A glutamate on a loop of CutA stands out at this site, because the starting binder meets it with both backbone and side chains. The target is the divalent-cation tolerance protein CutA from an unclassified Streptomyces, and the binder is a nanobody, numbered sequentially rather than by an antibody scheme. Structures and outcomes alike are computed, with each change judged from a predicted interface and never measured.

Target: MADVRLCAVTITAPEEAWLADFVRSLVADRLCAGAHITSPIRSIYRWQSEIYDRPEAHVTLHTRAEHVPAIIARANDQHPYEVPCVVATEITDAAPDYAAWIVEQTERP

Starting nanobody: QVQLVESGGALVQPGGSLRLSCAASGFDVSKAVARWYRQAPGKEREWVAGMKRLNGHKSYEDSVKGRFTISRDDARNTVYLQMNSLKPEDTAVYYCNVHDPDSYWGQGTQVTVSS

Backbone model:
Amino acid sequence: MADVRLCAVTITAPEEAWLADFVRSLVADRLCAGAHITSPIRSIYRWQSEIYDRPEAHVTLHTRAEHVPAIIARANDQHPYEVPCVVATEITDAAPDYAAWIVEQTERP
Amino acid sequence: QVQLVESGGALVQPGGSLRLSCAASGFDVSKAVARWYRQAPGKEREWVAGMKRLNGHKSYEDSVKGRFTISRDDARNTVYLQMNSLKPEDTAVYYCNVHDPDSYWGQGTQVTVSS
Repeated sequence: MADVRLCAVTITAPEEAWLADFVRSLVADRLCAGAHITSPIRSIYRWQSEIYDRPEAHVTLHTRAEHVPAIIARANDQHPYEVPCVVATEITDAAPDYAAWIVEQTERP
Repeated sequence: QVQLVESGGALVQPGGSLRLSCAASGFDVSKAVARWYRQAPGKEREWVAGMKRLNGHKSYEDSVKGRFTISRDDARNTVYLQMNSLKPEDTAVYYCNVHDPDSYWGQGTQVTVSS
């Protein structure tokens, strides 16, 4: 039985519309199985010696670990920020049918 | 007041070249991620090329790699897209975008590639 490692990837962006288009393209290309967007979020961070406190959008997507490098590369290429928030966390446990669904939806030719 | 004005779009034959310009005022392009998008008739706007400020990293959509080059002239406060080996499928309105921390768009310039 193949043992496919699964990951959750968190991405934030200044605008929900951009983030929605971005993850829609990932789903279409089978780079992720699904994505859950939360907006607005309150984002607090330091950038270039200033502290910002502003609304942003947040997504958690689910995929197989082998696709994470491609997602990070595409985000780095296309994201509006110079240093985008794109972070992966390994999924240690999932409902069996949900895990199987992630694997099936991220099968690439 | 931030303003981006694209220019250089034209009708050109397949295999031809164009250089698009995106002149900025009220905004310093050397401090932002610069990007080009395009929108073909009946299609959604799609990303074409981008350029990071910090490391100068340039990136391109697969169908334009090797044919298009993004660049910037800080003295003229202008972002460019050099388009070579143009194909009919490159026909679109091309938009310039900059972001830091707000997003700004130009009005677009029409590129038409046909015999």

That glutamate is the target's Glu82, and the binder's Val33, Lys52, Arg53 and Leu54 gather around it. The binder's His99 lies against the target's Pro80 and Tyr81, while its Asp102 pairs with the target's Arg54. Every substitution below is in the binder, and each variant is built on and compared with the reference, the best design so far.

## Variant 1: positions 54 and 59

Phenylalanine in place of Leu54, with arginine in place of Ser59, is predicted to hurt binding. In the reference, the leucine rests against the target's Glu82 and the serine hydrogen-bonds to the backbone of its Asp77. Both replacements are bulkier, but the variant has no reliable modelled pose, so neither can be singled out.

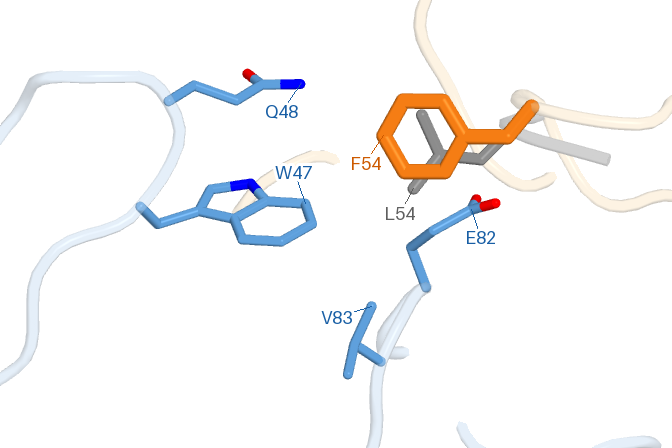
Phenylalanine in place of Leu54 near the target's Trp47, Gln48 and Glu82, with the old side chain gray, the new one orange and target residues blue. Dashes in these pictures mark polar contacts in a single prediction; the text follows the consensus of the predictions, so the two can differ.

## Variant 2: position 54

Engineered into the reference, tyrosine in place of Leu54 loosens predicted binding. Again the placement is uncertain, but here only one residue changes. A rigid ring may fit beside the target's Glu82 less easily than leucine does.

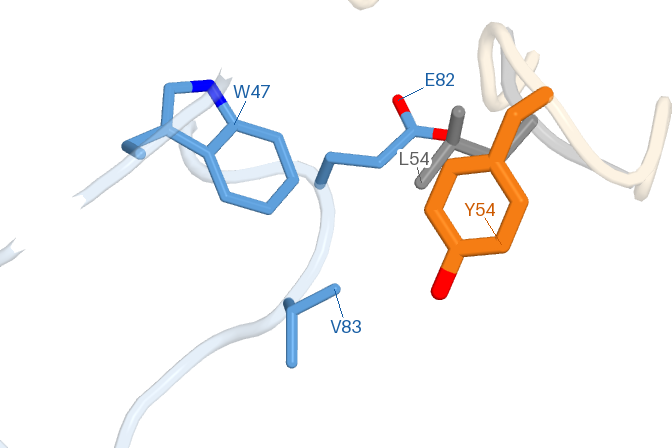
Tyrosine in place of Leu54, with the target's Trp47, Glu82 and Val83.

## Variant 3: positions 33 and 35

With proline in place of Val33 and methionine in place of Arg35, predicted affinity holds about steady. Proline keeps valine's contact with the target's Glu82. Methionine leans on the target's Gln78 but cannot make arginine's hydrogen bond to that backbone, which suggests the bond is dispensable. The reference stays.

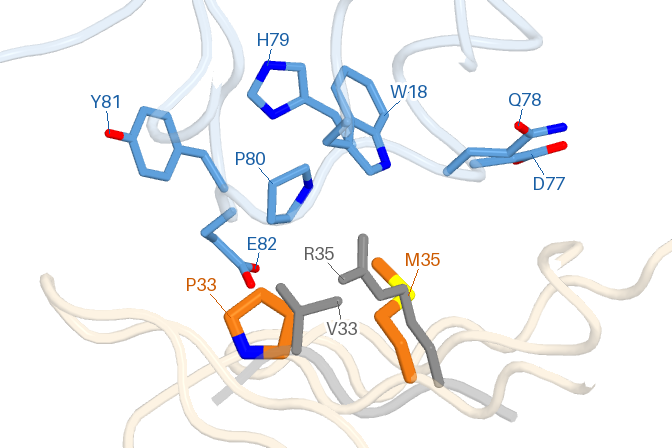
Proline in place of Val33 and methionine in place of Arg35, beside the target's Gln78, Pro80 and Glu82.

## Variant 4: positions 55 and 102

The binder bearing aspartate in place of Asn55 and serine in place of Asp102 is expected to engage the target less tightly than the reference. It finds no dependable pose. Serine cannot keep the salt bridge to the target's Arg54, and the new aspartate puts negative charge where asparagine grazed the target's Glu82. Either could be responsible.

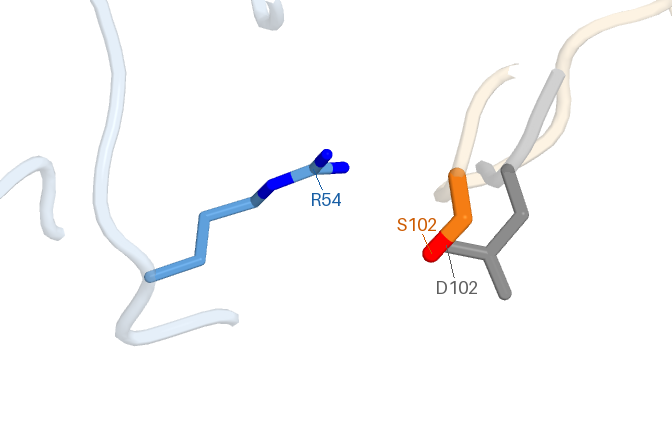
Serine in place of Asp102, with the target's Arg54.

## Variant 5: positions 35, 53 and 59

Lysine in place of Arg35, proline in place of Arg53 and histidine in place of Ser59 together weaken the predicted interaction. The old residues hydrogen-bond to the target's Gln78, Glu82 and Asp77, respectively. Proline has no backbone NH to offer Glu82, making it a suspect, though the modelled complex is too uncertain to check.

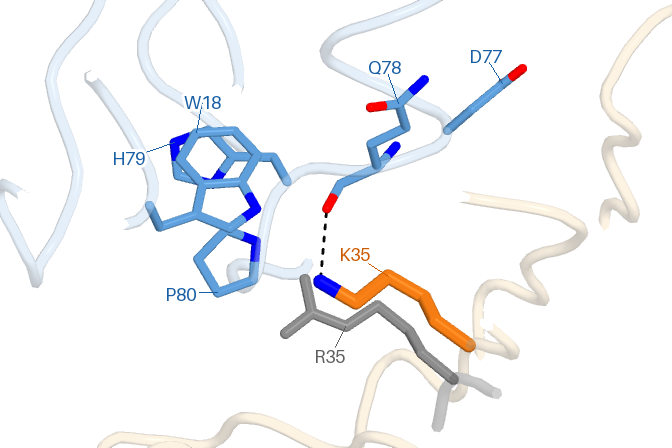
Lysine in place of Arg35, near the target's Gln78, His79 and Pro80.

## Variant 6: positions 53, 55 and 99

Consider tyrosine in place of Arg53, threonine in place of Asn55 and threonine in place of His99, which greatly improve predicted binding. All three carry forward as the new reference.

Tyrosine keeps the backbone hydrogen bond to the target's Glu82, lies against that residue, and adds hydrogen bonds to the target's Trp47 and Gln48. Thr55, like asparagine, only brushes Glu82. Thr99 gives up the target's Pro14 but stays on Pro80 and Tyr81, which the binder's Val33 now reaches too. The smaller side chain may let the surfaces settle closer, although the credit belongs to the set.

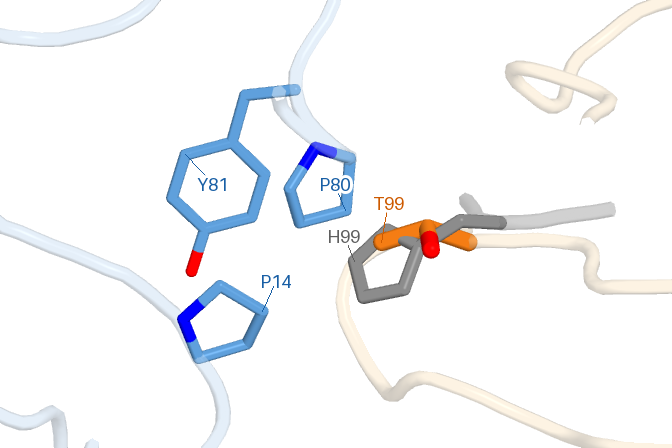
Threonine in place of His99, with the target's Pro14, Pro80 and Tyr81.

## Variant 7: positions 35, 53 and 101

Lysine in place of Arg35, asparagine in place of Tyr53 and arginine in place of Pro101 neither help nor hurt predicted binding, so the reference stands. Asparagine keeps only the backbone bond to the target's Glu82, and lysine shifts its hydrogen bonding to the target's Asp77 and His79 backbone. Arginine spreads across the target's Tyr45, Trp47, Tyr52 and Tyr81, aromatic rings that suit its flat, charged tip. Gains there may offset the loss of tyrosine.

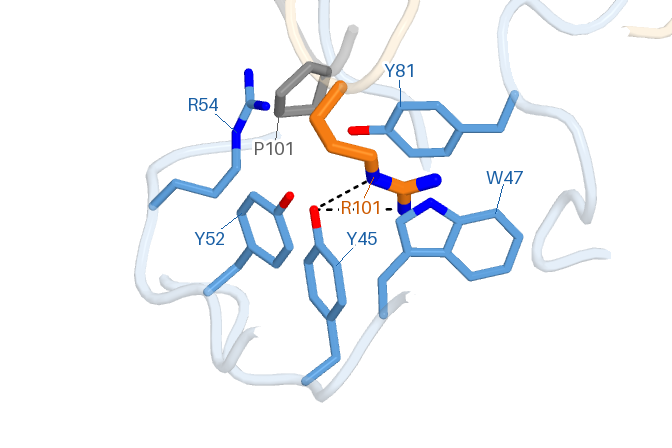
Arginine in place of Pro101, among the target's Tyr45, Trp47, Tyr52 and Tyr81.

## Variant 8: positions 99 and 101

Engineered into the reference, isoleucine in place of Thr99 and serine in place of Pro101 loosen modelled binding. Isoleucine touches the target's Pro80 but loses Tyr81. Serine trades proline's packing on the target's Tyr52 and Arg54 for a backbone hydrogen bond to Arg54, and the binder's Asp102 loses its salt bridge. Removing proline's rigidity may unsettle this part of CDR3.

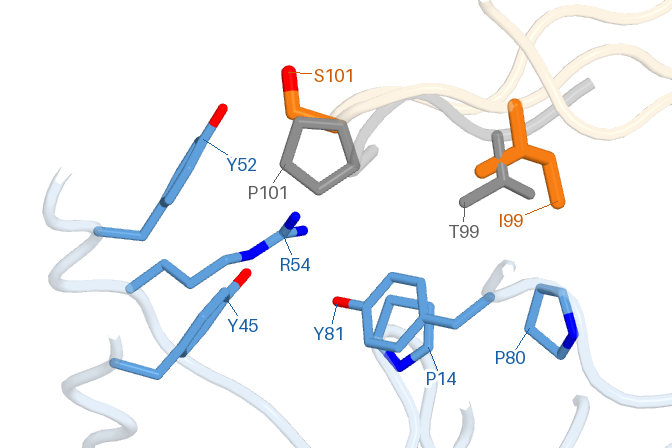
Isoleucine in place of Thr99 and serine in place of Pro101, near the target's Tyr52, Arg54, Pro80 and Tyr81.

## Variant 9: positions 53 and 55

With arginine in place of Tyr53 and lysine in place of Thr55, predicted affinity falls. Positive charges near the target's Glu82 sound attractive, but neither forms a salt bridge with it. Lysine hardly reaches it, and arginine keeps only the backbone bond. Losing tyrosine's links to the target's Trp47 and Gln48 is the likelier cost.

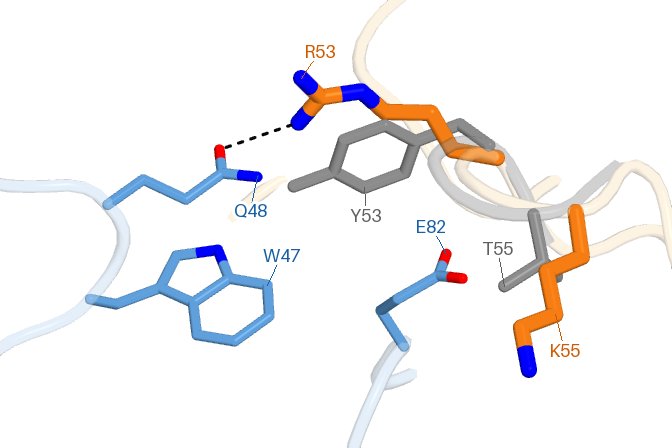
Arginine in place of Tyr53 and lysine in place of Thr55, with the target's Trp47, Gln48 and Glu82.

## Variant 10: positions 34, 99 and 101

The binder bearing serine in place of Ala34, asparagine in place of Thr99 and valine in place of Pro101 is predicted to hold the target less tightly. Position 34 makes no lasting contact either way, and valine preserves proline's packing. Asparagine gains a hydrogen bond to the target's Pro80 backbone but leaves Tyr81, while the binder's Val33 loses both residues. That thinner packing may outweigh the new bond.

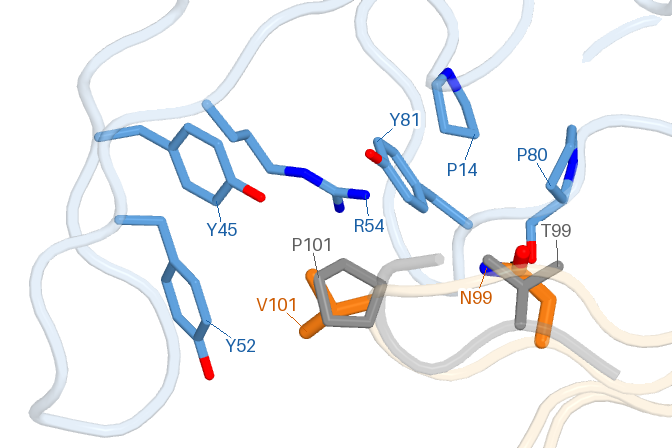
Asparagine in place of Thr99 and valine in place of Pro101, near the target's Tyr52, Arg54, Pro80 and Tyr81.

## Variant 11: position 33

The thing to know about methionine in place of Val33 is that it sharply weakens the predicted interaction. Both side chains touch the target's Pro80, Tyr81 and Glu82, so the contacts do not explain the drop. The space may simply suit a compact residue better than a long, flexible one.

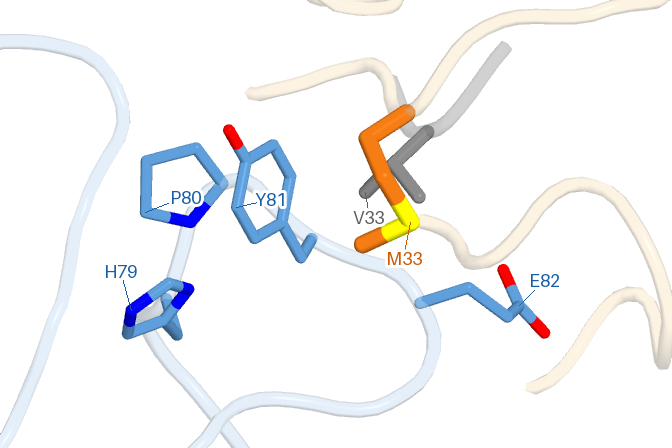
Methionine in place of Val33, against the target's Pro80, Tyr81 and Glu82.

## Variant 12: positions 33 and 99

Consider isoleucine in place of Val33 and tryptophan in place of Thr99, which make predicted binding far worse. The old residues share the target's Pro80 and Tyr81, so enlarging both plausibly crowds that patch. With no trustworthy pose, this remains an inference.

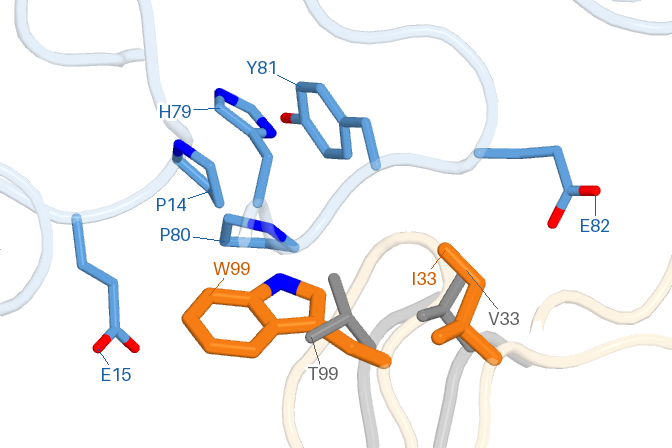
Isoleucine in place of Val33 and tryptophan in place of Thr99, around the target's Pro80, Tyr81 and Glu82.

## Variant 13: positions 53, 99 and 103

Serine in place of Tyr53, serine in place of Thr99 and threonine in place of Ser103 hurt computed binding. Ser53 adds a hydrogen bond to the target's Glu82 but cannot reach Trp47 or Gln48. Ser99 bonds to the target's Pro80 backbone but loses Tyr81, and Thr103 drops the hydrogen bond to the target's Glu15. The new polar contacts apparently fail to cover these losses.

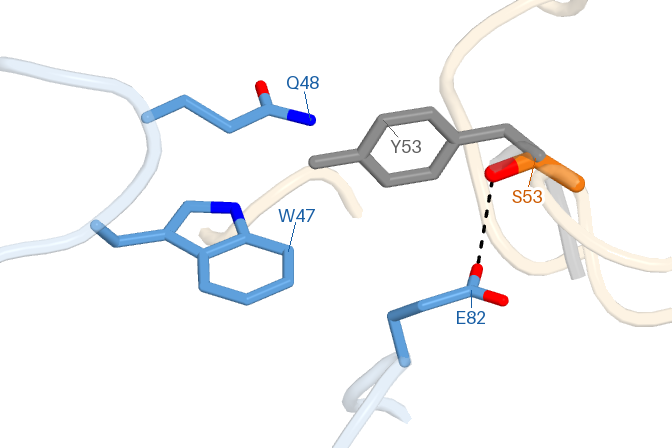
Serine in place of Tyr53, with the target's Trp47, Gln48 and Glu82.

## Variant 14: positions 57 and 100

Engineered into the reference, arginine in place of His57 and asparagine in place of Asp100 tighten predicted binding, and both carry forward. Histidine had no consistent partner, whereas the longer, positively charged arginine forms a salt bridge with the target's Asp77 and a hydrogen bond to its Asn76 backbone. The binder's Thr55 also gains a backbone bond to the target's Glu82. Position 100 stays out of steady contact, so arginine is the likelier contributor, though it is not tested alone.

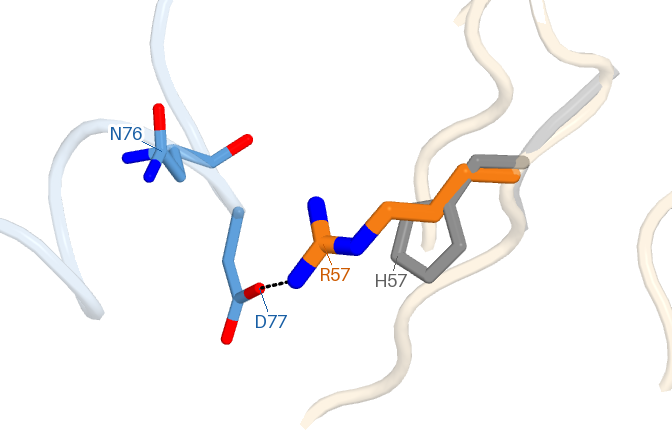
Arginine in place of His57, with the target's Asn76 and Asp77.

## Variant 15: positions 53 and 99

With arginine in place of Tyr53 and asparagine in place of Thr99, predicted affinity falls steeply. Asparagine keeps touching the target's Pro80 and Tyr81, but arginine loses tyrosine's bond to the target's Trp47 and its packing on Glu82. The binder's Leu54, Thr55 and Arg57 shed contacts too, suggesting that tyrosine helps seat CDR2.

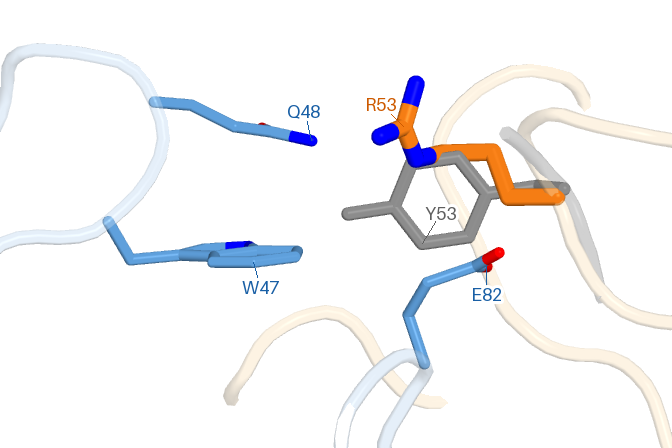
Arginine in place of Tyr53, near the target's Trp47, Gln48 and Glu82.

## Variant 16: position 99

The binder bearing leucine in place of Thr99 is expected to engage the target less tightly. Leucine keeps the target's Pro80 and Tyr81 and even adds Pro14, so lost contacts are not the explanation. Threonine's size and shape may fit better, since the other replacements here, larger or smaller, all appear in variants predicted to be weaker.

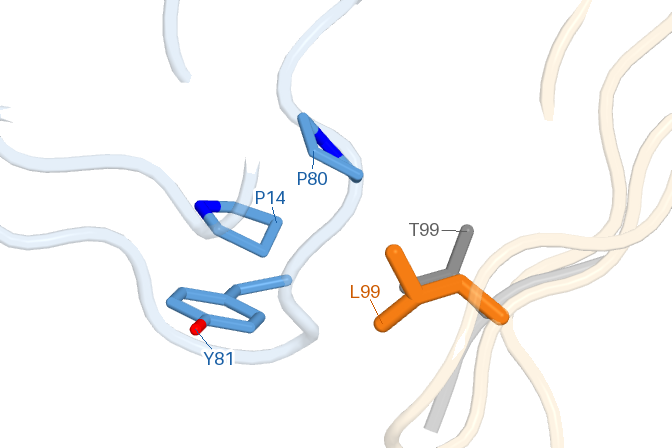
Leucine in place of Thr99, with the target's Pro14, Pro80 and Tyr81.

## Variant 17: position 35

The thing to know about glycine in place of Arg35 is that it strengthens the predicted interaction, and it joins the reference. Glycine gives up arginine's hydrogen bond to the target's Gln78 backbone and its packing on Pro80, while the binder's Glu44 comes to rest against the target's Arg24. Perhaps a long side chain here costs more to accommodate than it returns. That would fit the earlier methionine and lysine variants, none of which improves the prediction.

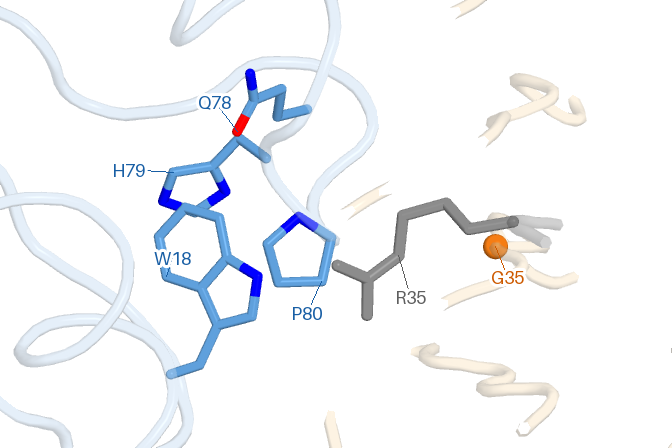
Glycine in place of Arg35, near the target's Trp18, Gln78 and Pro80.

## Variant 18: positions 33, 54 and 59

Consider proline in place of Val33, phenylalanine in place of Leu54 and isoleucine in place of Ser59, which greatly worsen predicted binding. Proline loses the target's Pro80, phenylalanine exchanges the target's Gln48 for Val83, and isoleucine has no hydroxyl for the target's Asp77 backbone. The binder's Tyr53, Thr55 and Arg57 also lose hydrogen bonds. Blame cannot be divided, though the result agrees with the earlier aromatics at position 54.

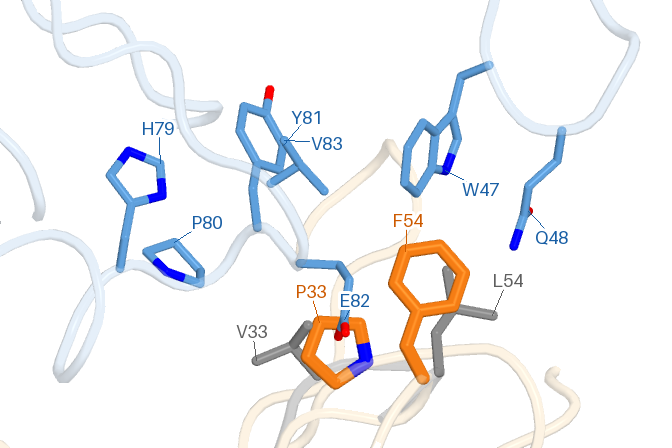
Proline in place of Val33 and phenylalanine in place of Leu54, near the target's Trp47, Pro80, Glu82 and Val83.

## The resulting design

The best design overall is variant 17, which carries Gly35, Tyr53, Thr55, Arg57, Thr99 and Asn100. Its interface is confidently modelled, and its predicted binding is far better than the starting nanobody's.

Final nanobody: QVQLVESGGALVQPGGSLRLSCAASGFDVSKAVAGWYRQAPGKEREWVAGMKYLTGRKSYEDSVKGRFTISRDDARNTVYLQMNSLKPEDTAVYYCNVTNPDSYWGQGTQVTVSS

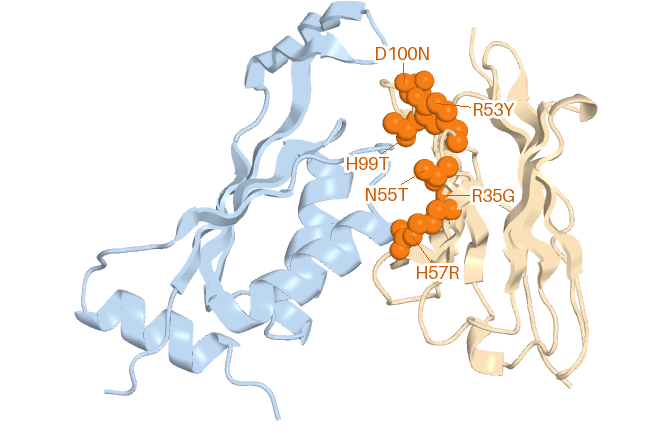
The whole final complex, with the target pale blue, the binder pale orange and side chains that differ from the start as orange spheres.

## What this target wants

The predictions favor a close fit around the target's Pro80, Tyr81 and Glu82. The binder's compact Val33 and Thr99 cover that loop, Lys52 hydrogen-bonds to its backbone, and the backbone of positions 53 to 55 holds Glu82. Tyrosine at 53 and leucine at 54 extend the interface to the target's Trp47 and Gln48, while position 35 does best with no side chain.

Around that core, the favored design pairs charges: the binder's Arg57 with the target's Asp77, and its Asp102 with the target's Arg54, supported by Ser59 and Pro101. The binder's framework Glu44 and Arg45 also pair with the target's Arg24 and Asp21, though neither is varied here.

The predictions argue against longer side chains at 33, bulk at 99, aromatic rings at 54, and giving up Tyr53 without compensation elsewhere. They also warn against judging a substitution by its contacts alone, since leucine at 99 touches more and fares worse, while glycine at 35 touches less and fares better.